A binder for this site on Protein takeout from Obtectomera has two chemical jobs: to satisfy the backbone hydrogen bonds along a long stretch of strand, and to cover the largely hydrophobic helical surface beside it. Every structure and binding outcome here comes from computation, and none from measurement.

Target sequence: MPSSILFSVNLVVKHELIGEPVERDGHTYMRMRDYRVKFVPKRVLLHFSNLFNGDKRLGDQMNLFLNENSDLVFNELKESYEKSLSSVFQDVTNKIFNSVPMNKIFPEDE

Starting minibinder, 83 residues: HLYRIIFEVEVKSPEKEYGPEDGEYKEHIEKFIEAAGKFQELVEKGKKEGKSEEEAIKEALEEIRDELTEALKEFIEEFLKSN

Co-folded model of the target and the binder:
Amino acid sequence: MPSSILFSVNLVVKHELIGEPVERDGHTYMRMRDYRVKFVPKRVLLHFSNLFNGDKRLGDQMNLFLNENSDLVFNELKESYEKSLSSVFQDVTNKIFNSVPMNKIFPEDE
Amino acid sequence: HLYRIIFEVEVKSPEKEYGPEDGEYKEHIEKFIEAAGKFQELVEKGKKEGKSEEEAIKEALEEIRDELTEALKEFIEEFLKSN
Repeated sequence: MPSSILFSVNLVVKHELIGEPVERDGHTYMRMRDYRVKFVPKRVLLHFSNLFNGDKRLGDQMNLFLNENSDLVFNELKESYEKSLSSVFQDVTNKIFNSVPMNKIFPEDE
Repeated sequence: HLYRIIFEVEVKSPEKEYGPEDGEYKEHIEKFIEAAGKFQELVEKGKKEGKSEEEAIKEALEEIRDELTEALKEFIEEFLKSN
């Protein structure tokens, strides 16, 4: 029975967009000034099976250590990915917002 | 003057089993297996020195902590790159 790792991540991805209205050719457009992405891990599950020839006590201690540290490691790593996604999403949404008037994206509330 | 829009999306990866046969993850899993082997050896060494099993386990975890944390980091980095 080979050793294997069961891994699963459950995240909430928070998006915060800050835009400003820009008047152009008789229409109002939104320019995206900032796009912020934050990852909030709800569950980082990791289970390493078939360790230590079935020594359950050592296996349980190892998996406890891994699960106690997986959240910390994920939180250390996520910032660079958050920044990369923020930049990509800002670029993509700006291309859309520059092409489509604001009232087509957000219906008027009156 | 400025518009602020906030929304959240829940993302759940499927629970997936990764083995040494999974190409992109093979090296990272092998590092976990190597670190696990070192942990077992350190526990046995501590017990031969007359330490309680609990003390031997605690000291072994502290000794392999950096190696195991690095392997964990590399696995998670590969997961994030693929997703």

The binder meets the site with two strands and two helices. Each trial makes one or more replacements in the parent, the best design so far, and is compared with it.

Q: What does V9T+V11K do in the binder's first strand?

A: It is predicted to boost binding, and the design becomes the parent. Both positions keep their backbone pairing with target V13 and L11, while T9 adds a hydrogen bond to target H15 that valine's side chain cannot make. That bond may help, but this trial does not separate the two replacements.

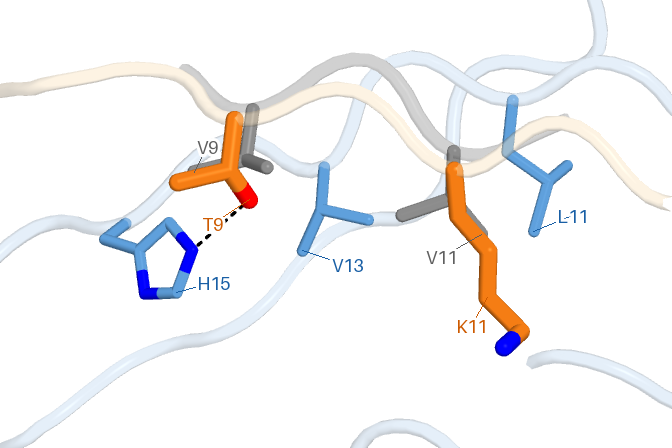
V9T+V11K beside target L11, V13 and H15, with old side chains gray, new ones orange and target residues blue. Throughout, dashed lines are the polar contacts of just the one model drawn; only those that persist from model to model count as bonds in the text.

Q: How does G19S, in a binder loop, fare?

A: It is predicted to be neutral, so the parent stays. Glycine only grazes target S3, and serine merely extends that light contact to target S4.

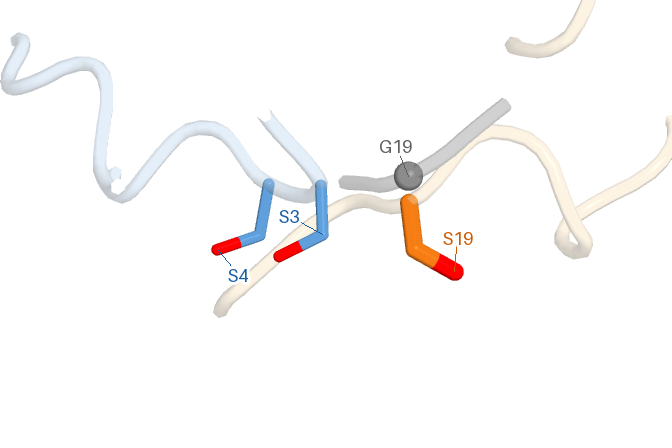
G19S near target S3 and S4.

Q: What about I6R in the first strand?

A: Predicted binding is about the same, and the parent stands. Isoleucine hardly reaches target H15 and E16, whereas arginine lies against E16 and forms a salt bridge. Binder R4, however, loses its packing against E16 and sits near the positive target R36, which may offset the gain.

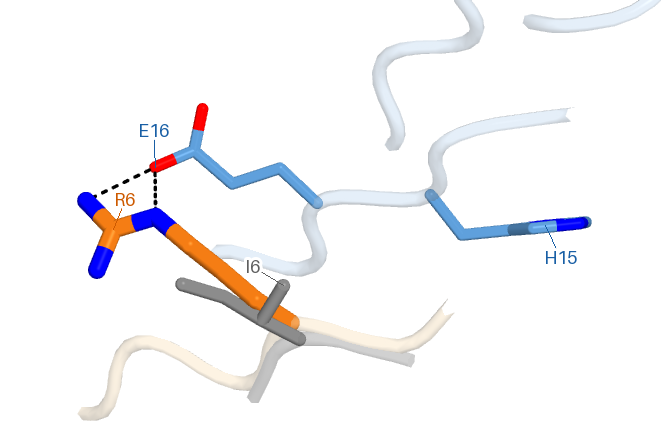
I6R with target H15 and E16.

Q: What comes of E15P+K73E, in a loop and the second helix?

A: The pair is predicted to be neutral and is set aside. P15 touches target L6 and S8, where glutamate touches S8 and L45. E73 keeps target V73 but loses L77 and brings a negative charge near target E76. Opposing effects could be cancelling.

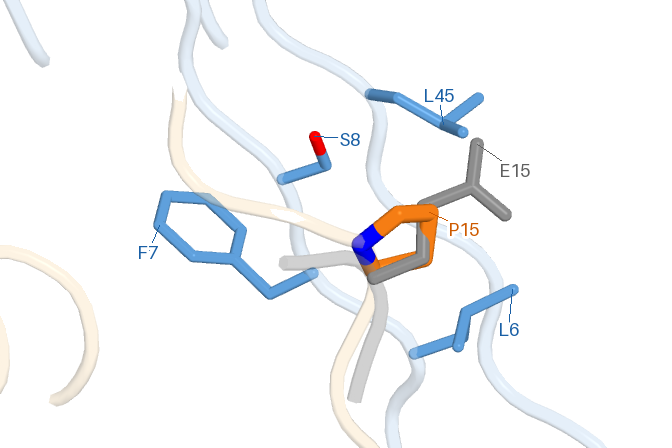
E15P among target L6, F7, S8 and L45.

Q: And S13P+E53N, in the first strand and second helix?

A: Binding is predicted to change little, and neither is kept. Proline, which has no backbone NH, gives up the hydrogen bonds to target V9, and N53 loses the salt bridge to target R57. Binder E15 gains a hydrogen bond to target S8, but the contacts do not fully explain the tolerance.

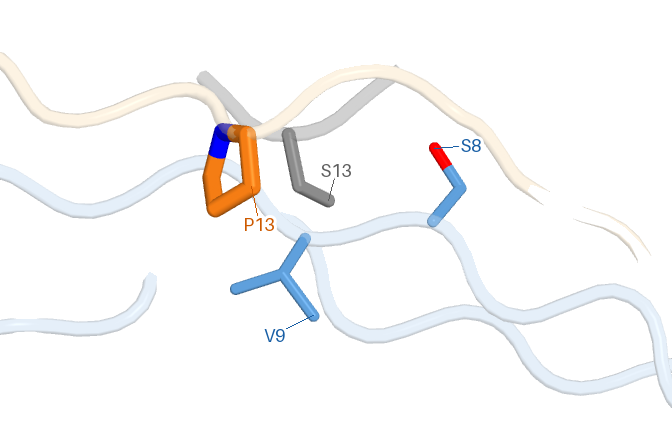
S13P beside target S8 and V9.

Q: What is the effect of F39Y in the first helix?

A: The design is predicted to bind more tightly and becomes the parent. The ring still rests against target F52, L58 and M62, and its new hydroxyl hydrogen-bonds to the backbone of L58. The likely advantage is a polar anchor added without sacrificing hydrophobic contact.

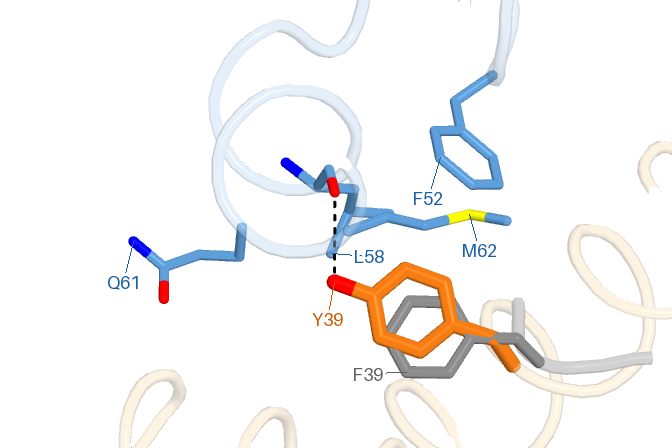
F39Y among target F52, L58, Q61 and M62.

Q: How does Q40K+F79W+L80M, spanning both helices, fare?

A: It is predicted to be beneficial, and all three carry forward. K40 touches target F52 just as glutamine does. The larger W79 keeps target F7 and V9 and also reaches Y81, while flexible M80 adds target L77 to F74 and Y81. Fuller coverage of this hydrophobic patch is a plausible cause, though no single replacement can take the credit.

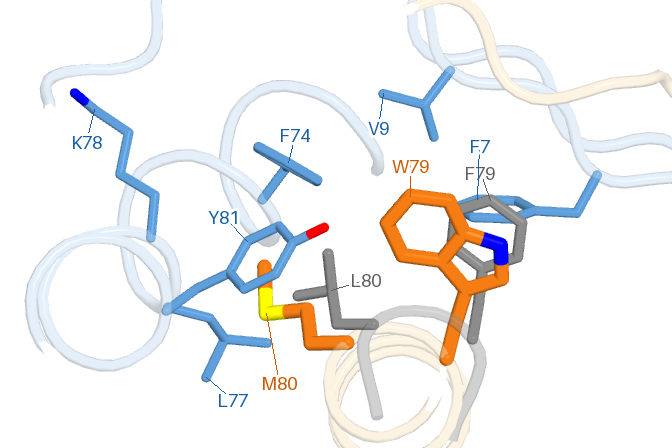
F79W+L80M with target F7, V9, F74, L77, K78 and Y81.

Q: What happens when K11V restores the first strand's original valine?

A: The design is predicted to bind far more weakly, so K11 stays. Backbone pairing with target L11 survives, but the packing against it goes. Binder T9 also loses packing against target H15, and binder W79 against target Y81, suggesting a disturbance beyond one position.

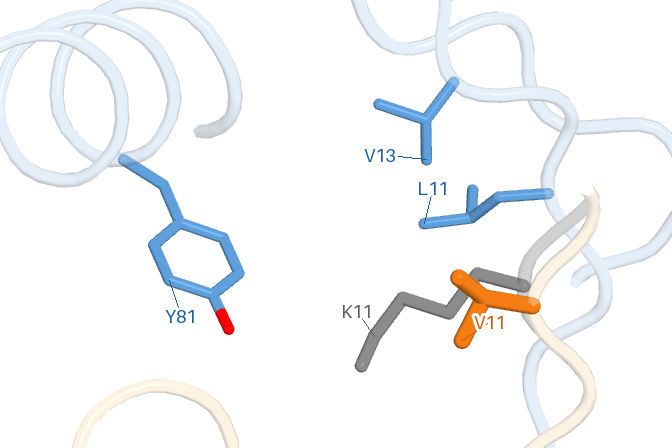
K11V near target L11, V13 and Y81.

Q: And K11S at the same position?

A: It is predicted to be neutral, and the parent keeps K11. Serine also retains the backbone pairing and loses the packing against target L11, so that loss alone cannot explain valine's result. The position may prefer a polar side chain, or one without a branch next to the backbone.

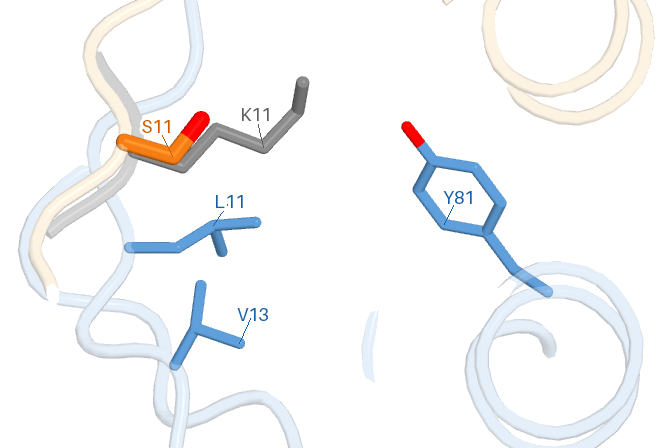
K11S near target L11, V13 and Y81.

Q: What does the first-strand charge reversal E10R do?

A: It leaves predicted binding about level, and E10 remains. A salt bridge to target K42 gives way to contact with target V12, so the bridge appears replaceable.

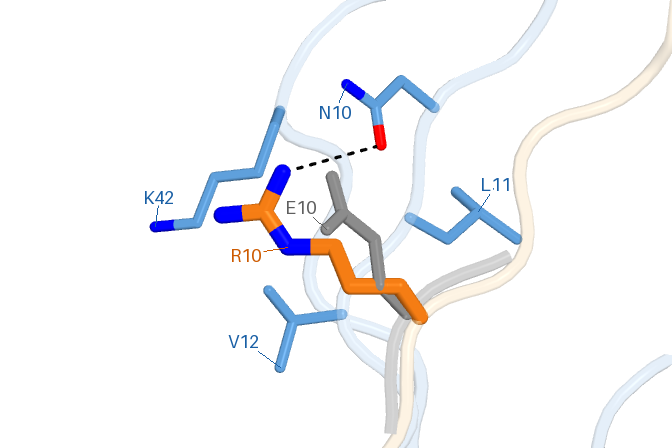
E10R with target N10, L11, V12 and K42.

Q: What follows from F32L+F75D, one in each helix?

A: The pair is predicted to diminish binding greatly and is dropped. Binder F32 nestles against target I5, F48 and L66, whereas leucine meets only L46. Binder F75 covers target I5 and F7, whereas aspartate just brushes F7 and L46. Removing two rings and placing a charge in hydrophobic surroundings probably explains the cost, though each replacement's share is unknown.

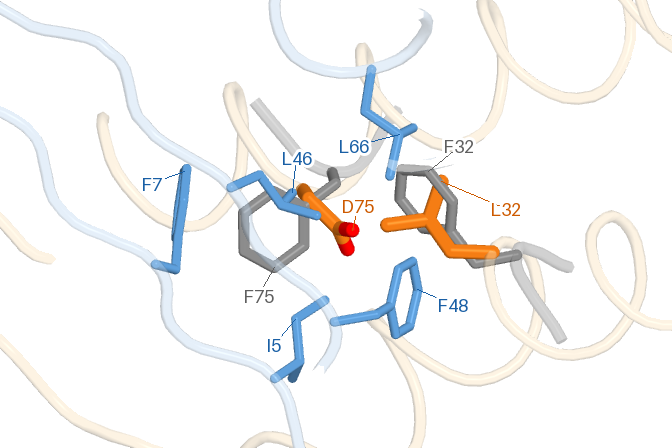
F32L+F75D among target I5, F7, L46, F48 and L66.

Q: How does K73W+W79F in the second helix turn out?

A: It is predicted to be deleterious, and the parent stands. W73 keeps target V73 and L77 but cannot make lysine's salt bridge to target E76. F79 keeps target F7 and V9 but falls short of Y81, which also loses its hydrogen bond with binder N83. Either replacement could be responsible.

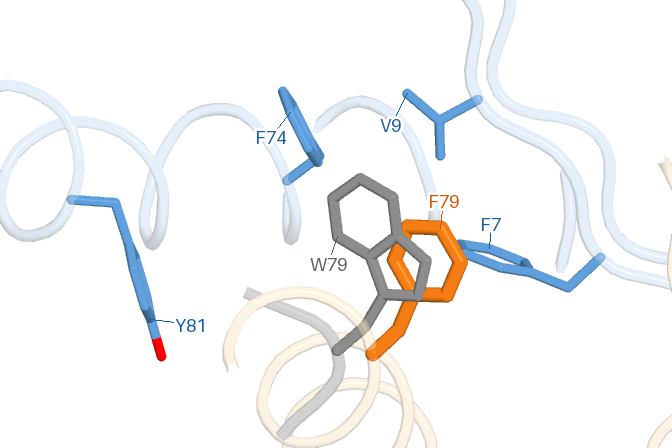
W79F with target F7, V9, F74 and Y81.

Q: What about F7K in the first strand?

A: The design is predicted to bind more weakly, so the binder keeps F7. Lysine preserves backbone pairing with target H15 but loses the ring's packing against H15 and L17, and binder T9 loses its hydrogen bond to H15. New hydrogen bonds from binder S13 to target S8 apparently do not compensate.

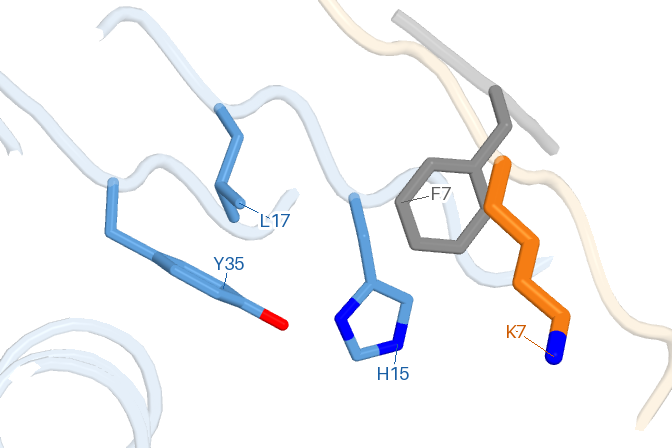
F7K near target H15, L17 and Y35.

Q: What does I6R+E15P, in the first strand and following loop, do?

A: It is predicted to boost binding, giving a new parent. R6 again forms a salt bridge with target E16. P15 gives up a salt bridge to target R43, keeps S8 and gains L6, and may also stiffen the loop. Both appear in earlier neutral trials, so the benefit may depend on their pairing, the changed parent or the absence of K73E.

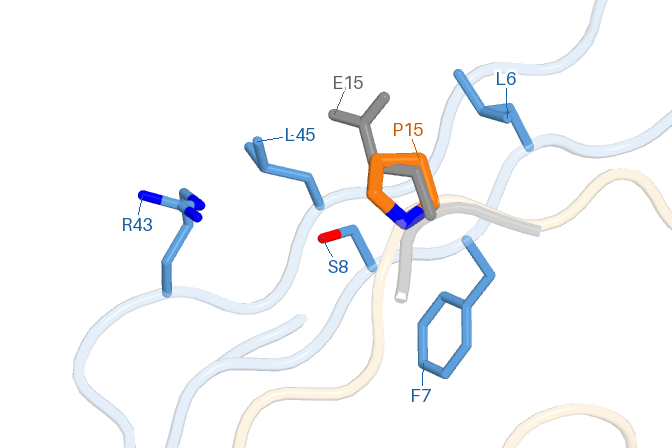
E15P among target L6, F7, S8, R43 and L45.

Q: What happens with the first-helix reversal Y39F?

A: It is predicted to diminish binding, and Y39 stays. The ring still meets target F52, L58 and M62, but the hydrogen bond to the L58 backbone disappears. Together with the F39Y trial, this points to the hydroxyl as the useful feature.

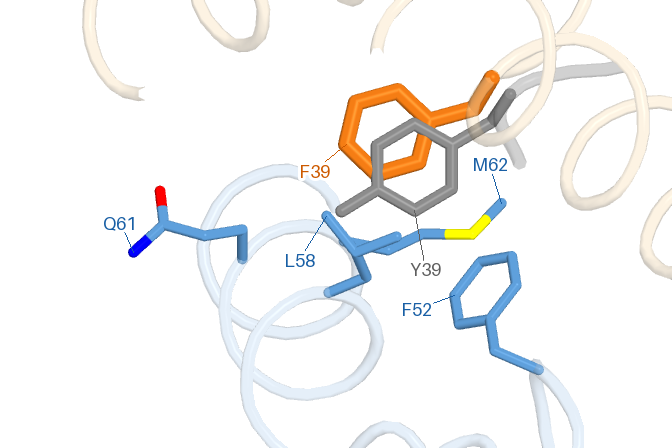
Y39F among target F52, L58, Q61 and M62.

Q: How does T69I in the second helix fare?

A: The design is predicted to bind more tightly and takes over as parent. Threonine scarcely reaches target V73, while isoleucine settles against target F65 and N69. Binder L68 also gains contact with target M62. The larger hydrophobic side chain seems to fill the space between the helices better.

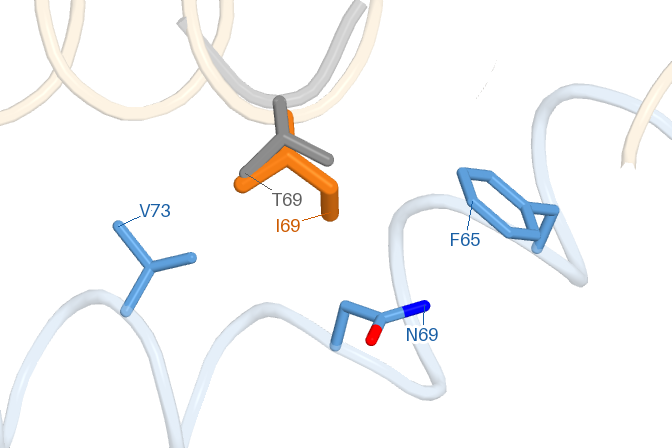
T69I beside target F65, N69 and V73.

Q: And M80W, further along that helix?

A: It is predicted to be deleterious, so M80 remains. Tryptophan keeps target F74, K78 and Y81 and trades L77 for target F39. Elsewhere, binder I69 loses target F65, and binder L61 loses target Q61. The bulky, rigid ring may shift the helix in a way that methionine does not.

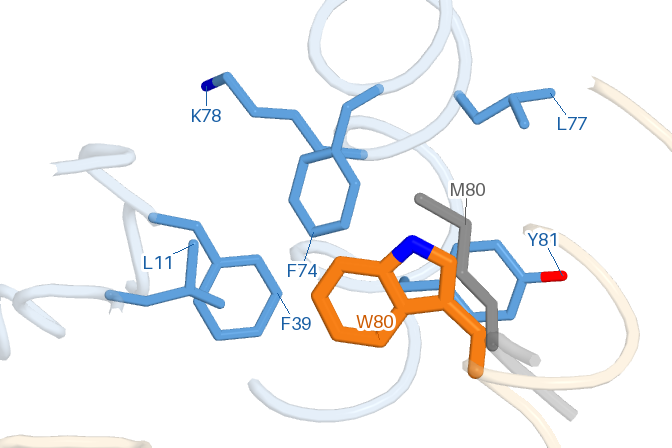
M80W with target L11, F39, F74, L77, K78 and Y81.

Q: What comes of R4I+F7T+R65N, in the first strand and second helix?

A: The design is predicted to bind more weakly and is not kept. I4 touches target E16 without arginine's salt bridge, T7 holds target H15 but loses L17, and N65 still meets target F65. The loss of L17 echoes F7K, but the three replacements cannot be judged separately.

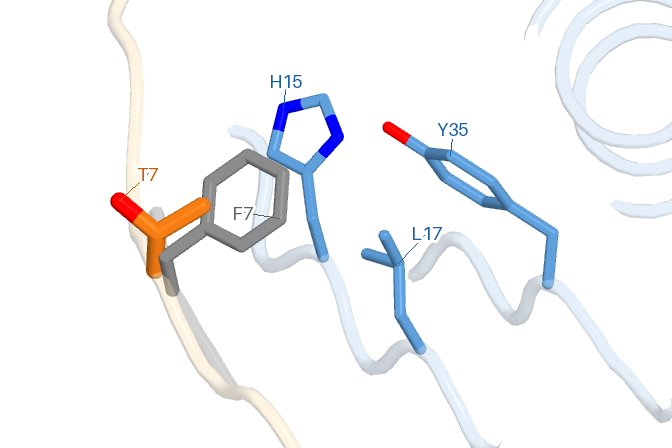
F7T near target H15, L17 and Y35.

Q: What does Y3F do in the first strand?

A: It is predicted to be neutral, and the parent keeps Y3. Phenylalanine preserves backbone pairing with target G19 and contact with P21 and M102, adding packing against G19 and E20. This hydroxyl appears dispensable.

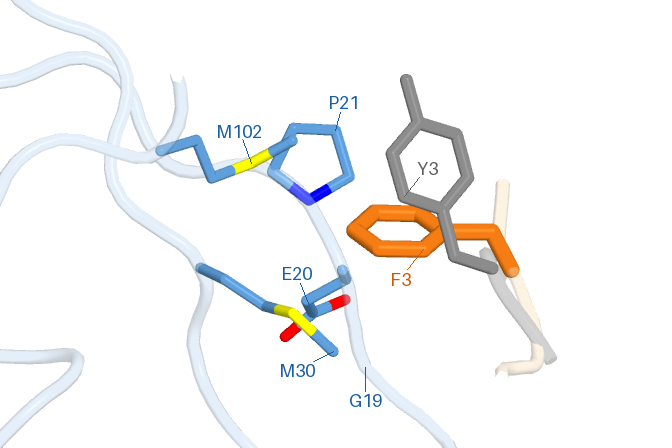
Y3F with target G19, E20, P21, M30 and M102.

The best design overall carries I6R+V9T+V11K+E15P+F39Y+Q40K+T69I+F79W+L80M. It is predicted to bind far more tightly than the starting design, and its interface is modelled with confidence.

Final sequence: HLYRIRFETEKKSPPKEYGPEDGEYKEHIEKFIEAAGKYKELVEKGKKEGKSEEEAIKEALEEIRDELIEALKEFIEEWMKSN

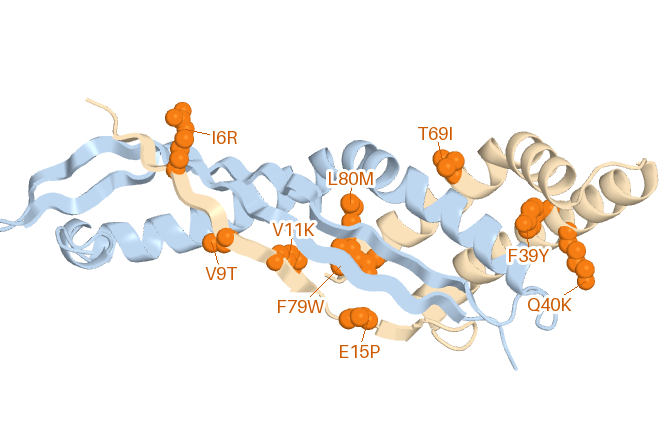
The whole final complex, with the target pale blue, the binder pale orange and side chains that differ from the start as orange spheres.

For this target, the predictions favor a binder whose strands pair with the backbone from target I5 to G19 while its helices cover the adjoining hydrophobic surface. On the first strand, they favor binder F7 against target H15 and L17, and lysine or serine over valine at position 11. Binder T9, which hydrogen-bonds to target H15, R6, which pairs with target E16, and the loop's P15 are each supported only in combination with another replacement.

On the binder's helices, the clearest preferences are tyrosine at 39, bonding to the target L58 backbone, and hydrophobic isoleucine at 69, against target F65 and N69. Grouped replacements also support aromatic rings at 32 and 75, lysine at 73 near target E76, tryptophan at 79 reaching target Y81, and flexible methionine at 80.

Binder positions 3, 10, 13, 19 and 53 tolerate the replacements tried. The predictions disfavor valine at 11, losing the ring at 7 or the hydroxyl at 39, tryptophan at 80, and shrinking 32 while putting a charge at 75.